Side-chain replacements in a nanobody against a Variovorax peptidase-domain protein

The target is a Peptidase S24/S26A/S26B/S26C domain-containing protein from unclassified Variovorax, possibly a single domain of it: MEGAMNYPISMFRVIDASMTSPDSEAQYSFPEGTVLLVDPNRSVDPGDFVIAKDVDTQQATFKRLAYDGGRWYLRPLNPNFKTVEIDDPKLRIIGRVTEYQCVGRL

The starting nanobody, numbered sequentially rather than by an antibody scheme: QVQLQESGGGLVQPGGSLRLSCIASGRTSDIDLMGWFRQVPGKERTFVSGIDTDSDSTYYVNSVKGRFTISRDRAKNTVYLQMNSLKPEDTAVYYCAAVDNAYFKNYWGQGTQVTVSS

Predicted complex (target, then binder):
Amino acid sequence: MEGAMNYPISMFRVIDASMTSPDSEAQYSFPEGTVLLVDPNRSVDPGDFVIAKDVDTQQATFKRLAYDGGRWYLRPLNPNFKTVEIDDPKLRIIGRVTEYQCVGRL
Amino acid sequence: QVQLQESGGGLVQPGGSLRLSCIASGRTSDIDLMGWFRQVPGKERTFVSGIDTDSDSTYYVNSVKGRFTISRDRAKNTVYLQMNSLKPEDTAVYYCAAVDNAYFKNYWGQGTQVTVSS
Repeated sequence: MEGAMNYPISMFRVIDASMTSPDSEAQYSFPEGTVLLVDPNRSVDPGDFVIAKDVDTQQATFKRLAYDGGRWYLRPLNPNFKTVEIDDPKLRIIGRVTEYQCVGRL
Repeated sequence: QVQLQESGGGLVQPGGSLRLSCIASGRTSDIDLMGWFRQVPGKERTFVSGIDTDSDSTYYVNSVKGRFTISRDRAKNTVYLQMNSLKPEDTAVYYCAAVDNAYFKNYWGQGTQVTVSS
């Protein structure tokens, strides 16, 4: 009963423009309303898309994980939004985004 | 807190249909997504379908597109999954899910068994 816990894969809706790339040639862009599948049981590497929580406020955020200069960062795809270092504020990665479904853009 | 109650599961022949219902109660105003997941014993719970509670946009795993339809009745705080053309591989416990997106809080029902037997 107490063996390894497998938490369920969950949904997350993208609620802002921070992961919408302004570059029409970008490999990835996640407009508002995109639904993500989030797997809490997967390890994460730099370049992965992740959900993290602020330890103090418990608010969730969707960003791209980066490692640079010995420190971990959460990067938006939209340059109008700030990159945040994981330790300031203290953020906990909750899961890796493994799939997504967009509404079409016209 | 949000409570979810599923109903509508059962035994059905391949090619048959079932309609699942999920009634939400409690602090439902903060729920941004509702949907359905399913689980076969010994395996991970997997996504089936979701609906955005503001826009009513719908989402499906590829294996159910064209066969399953998610919808909701806003007045009754109820989400439905119409399952048509059922296959043995659809056999699972179906769980209703609700997500408070801002805090990534997930609420789950108790599940309802769907069995598709030849």

All structures and binding effects here come from computed models of the complex, and none has been measured.

1. Predicted affinity for the target after Asp32Gln: essentially unchanged from the parent sequence, meaning the best design so far. In CDR1, Asp32 forms a salt bridge with the target's Arg13, whereas neutral glutamine simply rests against it. That charge pair seems dispensable, perhaps because the binder's Asp52 and Asp54 also pair with Arg13. The parent keeps Asp32.

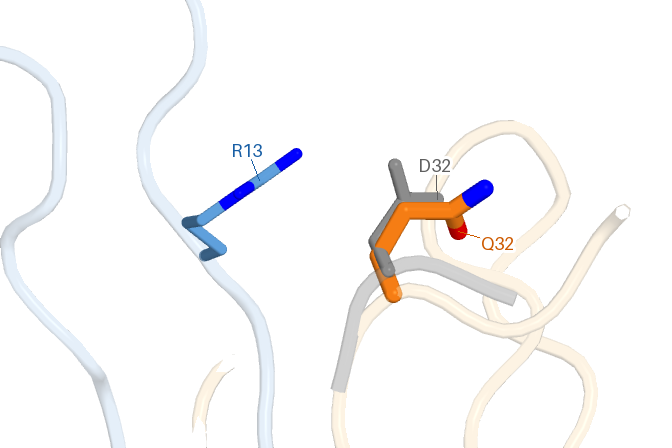
Asp32Gln beside the target's Arg13, with the old side chain gray, the new one orange and target residues blue. Throughout, dashed lines are the polar contacts of just the one model drawn; a bond that most other predictions lack is treated as absent in the text.

2. Following Asp32Lys and Leu33Val, the complex shows severely impaired binding in the prediction, with no reliable docking arrangement. Lysine puts a positive charge where aspartate paired with the target's Arg13, and valine shortens a CDR1 side chain that lies against target residues Met11, Phe12 and Arg13. Repulsion and lost packing could each contribute. Neither replacement is kept.

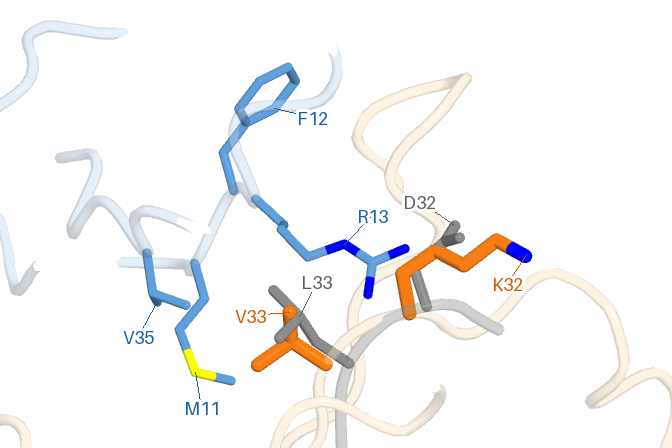
Asp32Lys and Leu33Val with target residues Met11, Phe12, Arg13 and Val35.

3. Against the parent sequence, Ala102Gln is predicted to bind about equally well. This CDR3 position makes a backbone-to-backbone hydrogen bond with the target's Ala60, which glutamine preserves, as suits a contact that needs no side chain. A hydrogen bond also appears between the binder's Ser57 and the target's Arg105, without evident benefit. Ala102 stays for now.

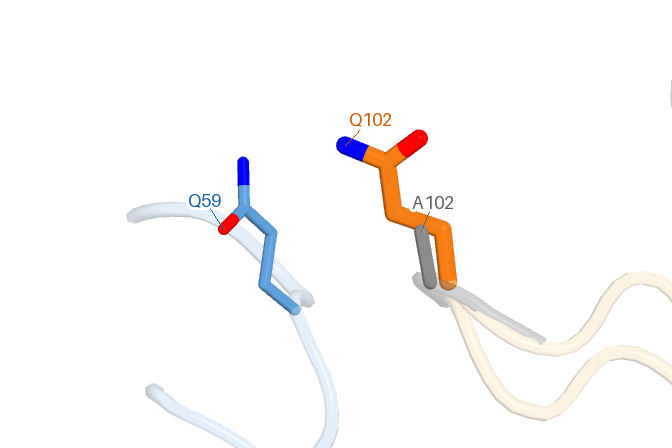
Ala102Gln beside the target's Gln59.

4. The candidate with Val99Thr and Tyr103Phe and the parent sequence are expected to bind about the same. In CDR3, Thr99 trades valine's packing on the target's Met11 for a hydrogen bond to its backbone. Phe103 retains tyrosine's backbone hydrogen bond to target Lys53 and its packing on Gln58 and Gln59, suggesting that the hydroxyl adds little. The bond from binder Ser57 to target Arg105 appears here too. The parent is unchanged.

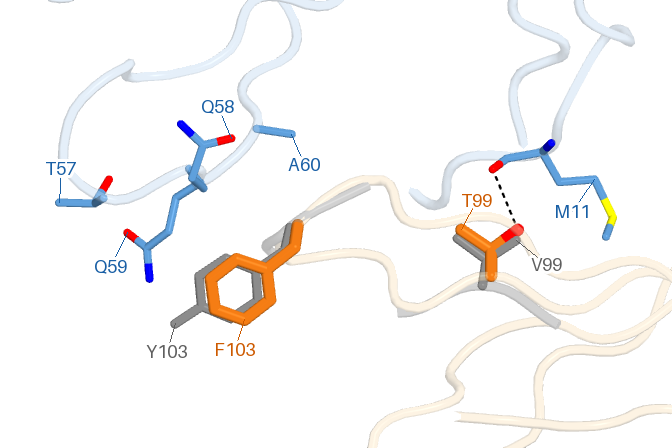
Val99Thr and Tyr103Phe with target residues Met11, Thr57, Gln58, Gln59 and Ala60.

5. Computed affinity after Leu33Met and Val99Ile: reduced. Met33 still touches the target's Met11 and Arg13 but exchanges Phe12 for Val35, while Ile99 sits on Met11 as valine does. The binder's Asp54 also loses its salt bridge to Arg13. Longer or bulkier side chains around Met11 may disturb the fit, though the pair cannot be separated. Both are dropped.

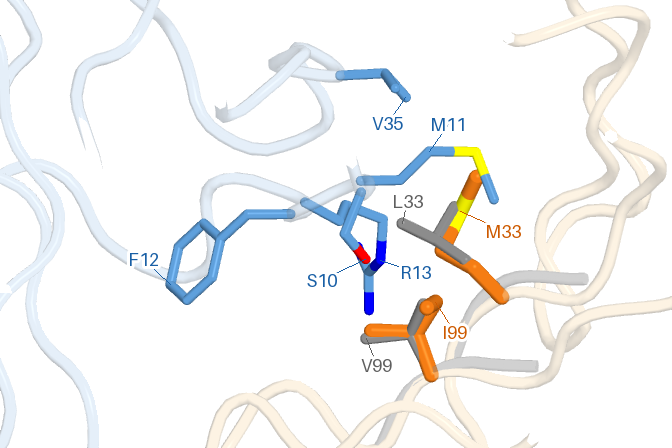
Leu33Met and Val99Ile with target residues Ser10, Met11, Phe12, Arg13 and Val35.

6. Following Asn101Ala and Ala102Glu, the modelled complex shows improved binding. In CDR3, Ala101 still packs on the target's Phe12 and Arg13 but gives up asparagine's hydrogen bond to the Arg13 backbone. Glu102 keeps the main-chain bond to target Ala60 and adds a hydrogen bond to Gln59. The binder's Asp32 and Asp54 lose their salt bridges to Arg13, so those are apparently not essential. The new bond or an easier fit for alanine could explain the gain. This candidate becomes the parent sequence.

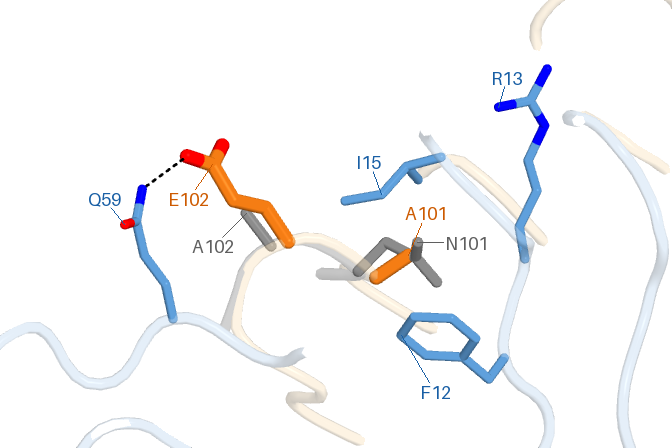
Asn101Ala and Ala102Glu with target residues Phe12, Arg13, Ile15 and Gln59.

7. Against the new parent, Ser55Ala with Tyr103Lys is predicted to make a far poorer binder, and no dependable pose emerges. Ser55 in CDR2 only grazes the target's Arg105, whereas Tyr103 lies against target Gln58 and Gln59 and bonds through its backbone to Lys53. Swapping that ring for a positive charge near a target lysine is the likelier cause, although it is not tested alone. Neither replacement carries forward.

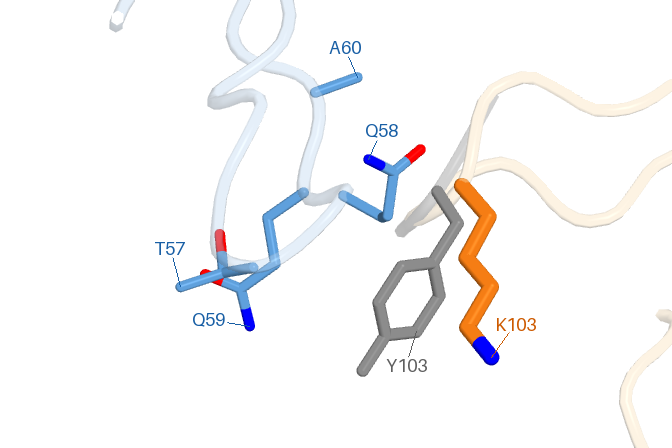
Tyr103Lys with target residues Thr57, Gln58, Gln59 and Ala60.

8. Next, the Leu33Ala and Phe104Asp candidate versus the parent sequence: the candidate is expected to bind far more weakly. The model cannot place it with confidence. Phe104 in CDR3 normally occupies a largely hydrophobic site formed by the target's Ser10, Phe12, Val38, Ile51 and Ile94, where a short, charged aspartate should be costly to bury. Alanine also removes most of the side chain that Leu33 now rests on target Met11 and Val35. Both are discarded.

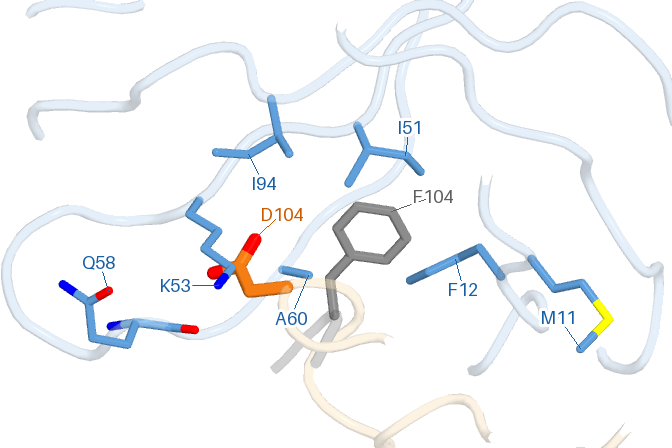
Phe104Asp, laid onto the parent's pose, with target residues Met11, Phe12, Ile51, Lys53, Gln58, Ala60 and Ile94.

9. Predicted affinity after Tyr59Glu: sharply reduced, with no trustworthy bound structure. Tyr59 in CDR2 hydrogen-bonds to the backbone of the target's Gly33 and covers Val35, Gln101 and Val103. Glutamate has no ring to lay over the valines and normally cannot donate a hydrogen bond, so it probably fails at both jobs. As a lone replacement, it shows that this position matters. Tyr59 stays.

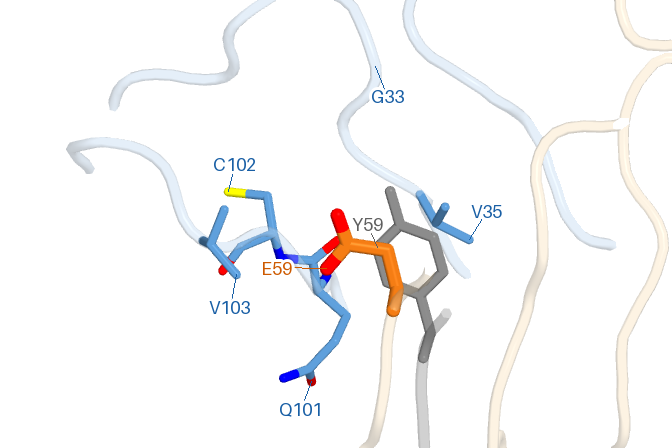
Tyr59Glu with target residues Gly33, Val35, Gln101, Cys102 and Val103.

10. Following Glu102Trp and Phe104Trp, the complex is predicted to show greatly impaired binding. Trp102 keeps the backbone bond to the target's Ala60 and packs on Gln59 instead of hydrogen-bonding to it. Trp104 gains contact with target Ala60 and a hydrogen bond to the Met11 backbone, but loses Ile51. Nearby, the binder's Ala101 leaves target Phe12 and Arg13, and Tyr103 loses its bond to Lys53. The larger rings appear to push CDR3 out of position, and the parent stands.

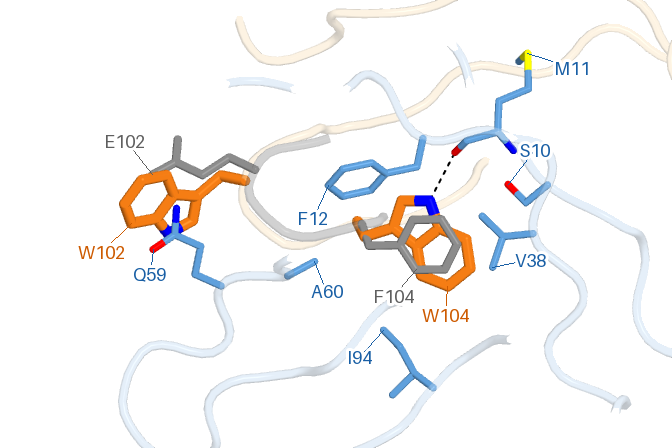
Glu102Trp and Phe104Trp with target residues Ser10, Met11, Phe12, Val38, Gln59, Ala60 and Ile94.

11. Against the parent sequence, Ser57Asp with Glu102Gln is predicted to make a better binder. Ser57 in CDR2 hardly reaches the target's Val103 and Arg105, but aspartate packs on the valine and forms a salt bridge with the arginine. Gln102 holds the backbone bond to target Ala60 while losing the hydrogen bond to Gln59. The new charge pair is an attractive explanation, though neither replacement is tried alone in this background. Both enter the parent sequence.

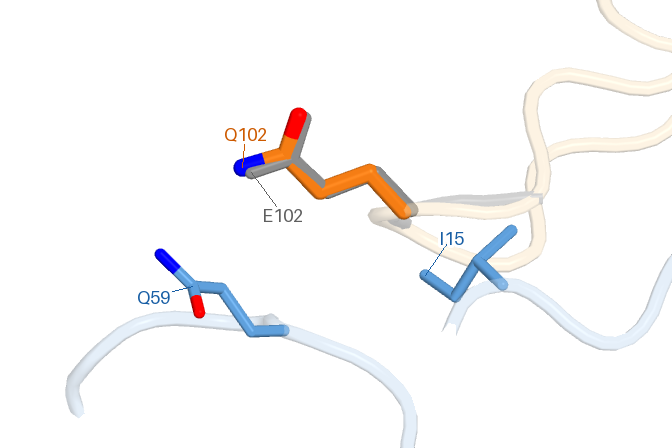
Glu102Gln with target residues Ile15 and Gln59.

12. The Ala101Asn candidate is expected to bind more weakly than the parent sequence. Restoring asparagine preserves packing on the target's Phe12 and Arg13 and recovers the hydrogen bond to the Arg13 backbone, along with the salt bridge from the binder's Asp32. Those contacts do not explain the decline; possibly the amide costs more in crowding or lost hydration than it earns. This lone reversal supports alanine at 101, which is retained.

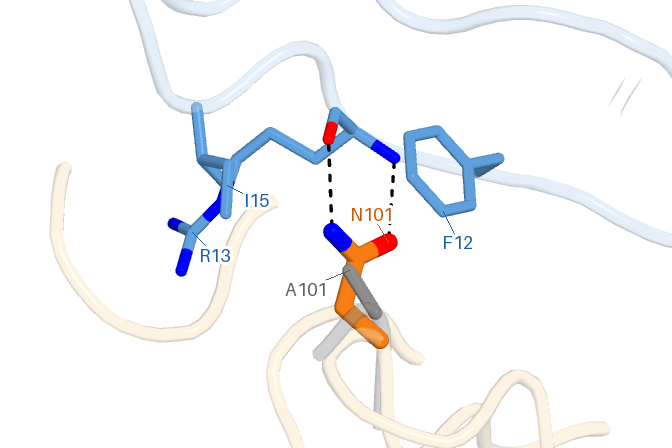
Ala101Asn with target residues Phe12, Arg13 and Ile15.

13. Modelled affinity after Asn106Thr: improved. Asn106 in CDR3 hydrogen-bonds to the target's Ser10 in the starting design, but in the current parent it only brushes Ser10 and Met11. Threonine both bonds to Ser10 and packs against it, plausibly because its compact, branched side chain holds a hydroxyl at a suitable distance. The gain comes even though the binder's framework Phe47 loses contact with Met11. Thr106 joins the parent sequence.

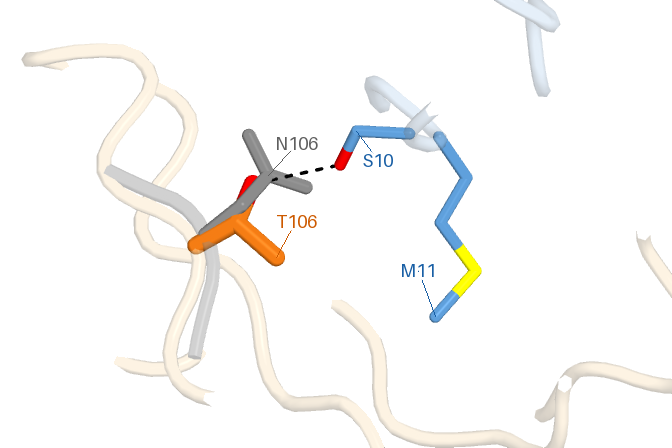
Asn106Thr with target residues Ser10 and Met11.

14. Following Gln102Leu and Phe104Met, the computed complex shows much weaker binding. Leu102 maintains the backbone bond to the target's Ala60 and adds packing on Gln59. Met104 still reaches target Phe12, Val38, Ile51 and Ile94, but not Ser10. The binder's Thr106 also stops packing on Ser10, while Phe47 regains Met11. These modest shifts do not fully explain so large a drop, though flexible methionine may fill the site less well than a flat ring. Neither replacement is adopted.

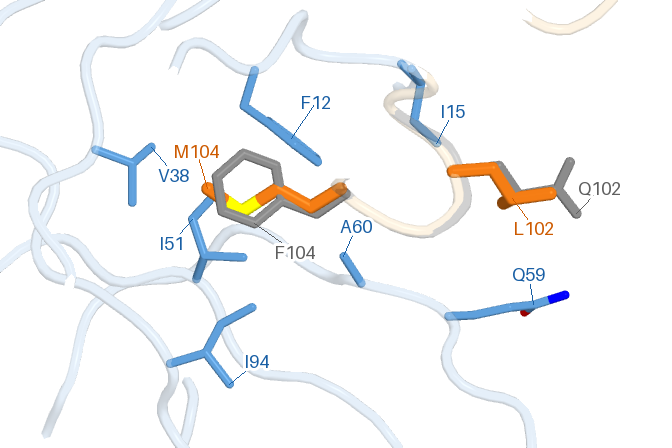
Gln102Leu and Phe104Met with target residues Phe12, Ile15, Val38, Ile51, Gln59, Ala60 and Ile94.

15. Against the parent sequence, Gln102Trp with Thr106Leu is predicted to leave a much poorer binder, whose placement on the target is uncertain. Leucine lacks the hydroxyl that Thr106 offers the target's Ser10, and tryptophan adds bulk where the binder's backbone meets target Ala60. Either could be responsible. The parent keeps Gln102 and Thr106.

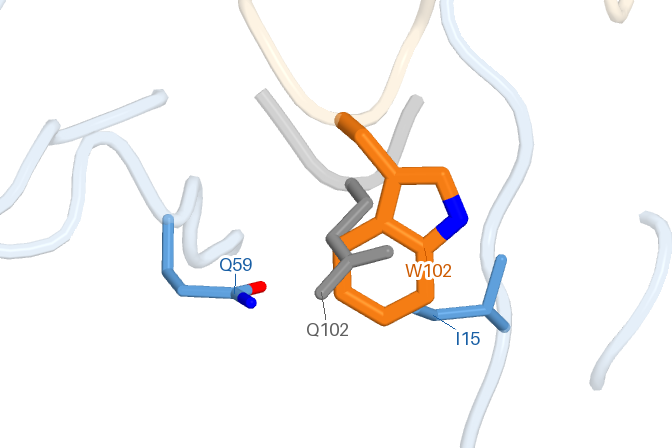
Gln102Trp with target residues Ile15 and Gln59.

16. The candidate with Asp32Ile and Asp52Tyr is expected to bind far more weakly than the parent sequence, and it yields no convincing complex. Both aspartates rest against the target's Arg13, and Asp52 in CDR2 supplies the remaining salt bridge to it. The replacements remove that negative charge and add bulk. Since Asp32Gln is tolerated in the starting design, position 52 is the stronger suspect, though isoleucine may also fit badly. Both are rejected.

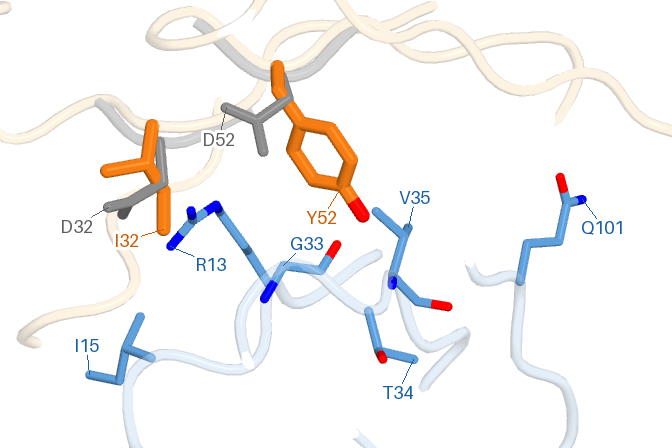
Asp32Ile and Asp52Tyr, laid onto the parent's pose, with target residues Arg13, Ile15, Gly33, Thr34, Val35 and Gln101.

The best design overall is candidate 13, which carries Ser57Asp, Asn101Ala, Ala102Gln and Asn106Thr. It has a confidently modelled interface and is predicted to bind far better than the starting nanobody.

Its sequence: QVQLQESGGGLVQPGGSLRLSCIASGRTSDIDLMGWFRQVPGKERTFVSGIDTDSDDTYYVNSVKGRFTISRDRAKNTVYLQMNSLKPEDTAVYYCAAVDAQYFKTYWGQGTQVTVSS

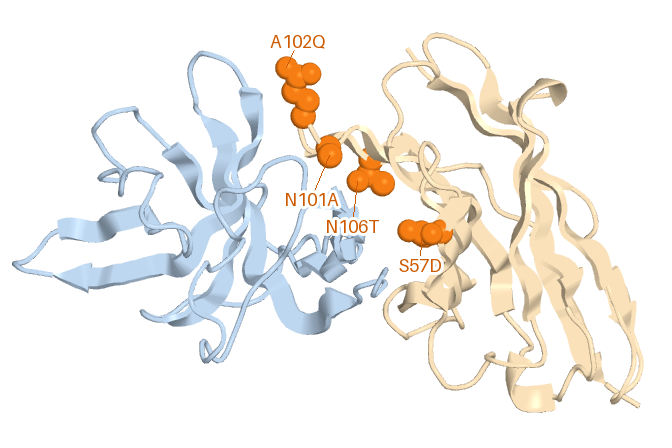
The whole final complex, with the target pale blue, the binder pale orange and side chains that differ from the start as orange spheres.

For this target, the predictions favor well-fitted aromatic rings on the binder: Phe104 in the site around the target's Phe12, Val38, Ile51 and Ile94, Tyr59 across target Val35 and Val103, and tyrosine or phenylalanine at 103 against target Gln58 and Gln59. The binder's Leu33, Val99 and framework Phe37 cover the target's Met11. Framework Arg45, Phe47, Tyr60 and Trp108 also touch the target but are untested.

Around these, the models favor aspartates at binder positions 52 and 57, facing the target's Arg13 and Arg105, a small alanine at 101, and threonine at 106 against target Ser10. Position 102 works mainly through its backbone and accepts alanine, glutamine or glutamate.

The predictions argue against glutamate at 59 and asparagine at 101. On the weaker evidence of paired replacements, they also discourage lysine at 32 or 103, tyrosine at 52, large hydrophobic residues at 102, leucine at 106, and replacing Leu33 or Phe104. An extra hydrogen bond or salt bridge does not by itself make a better predicted binder.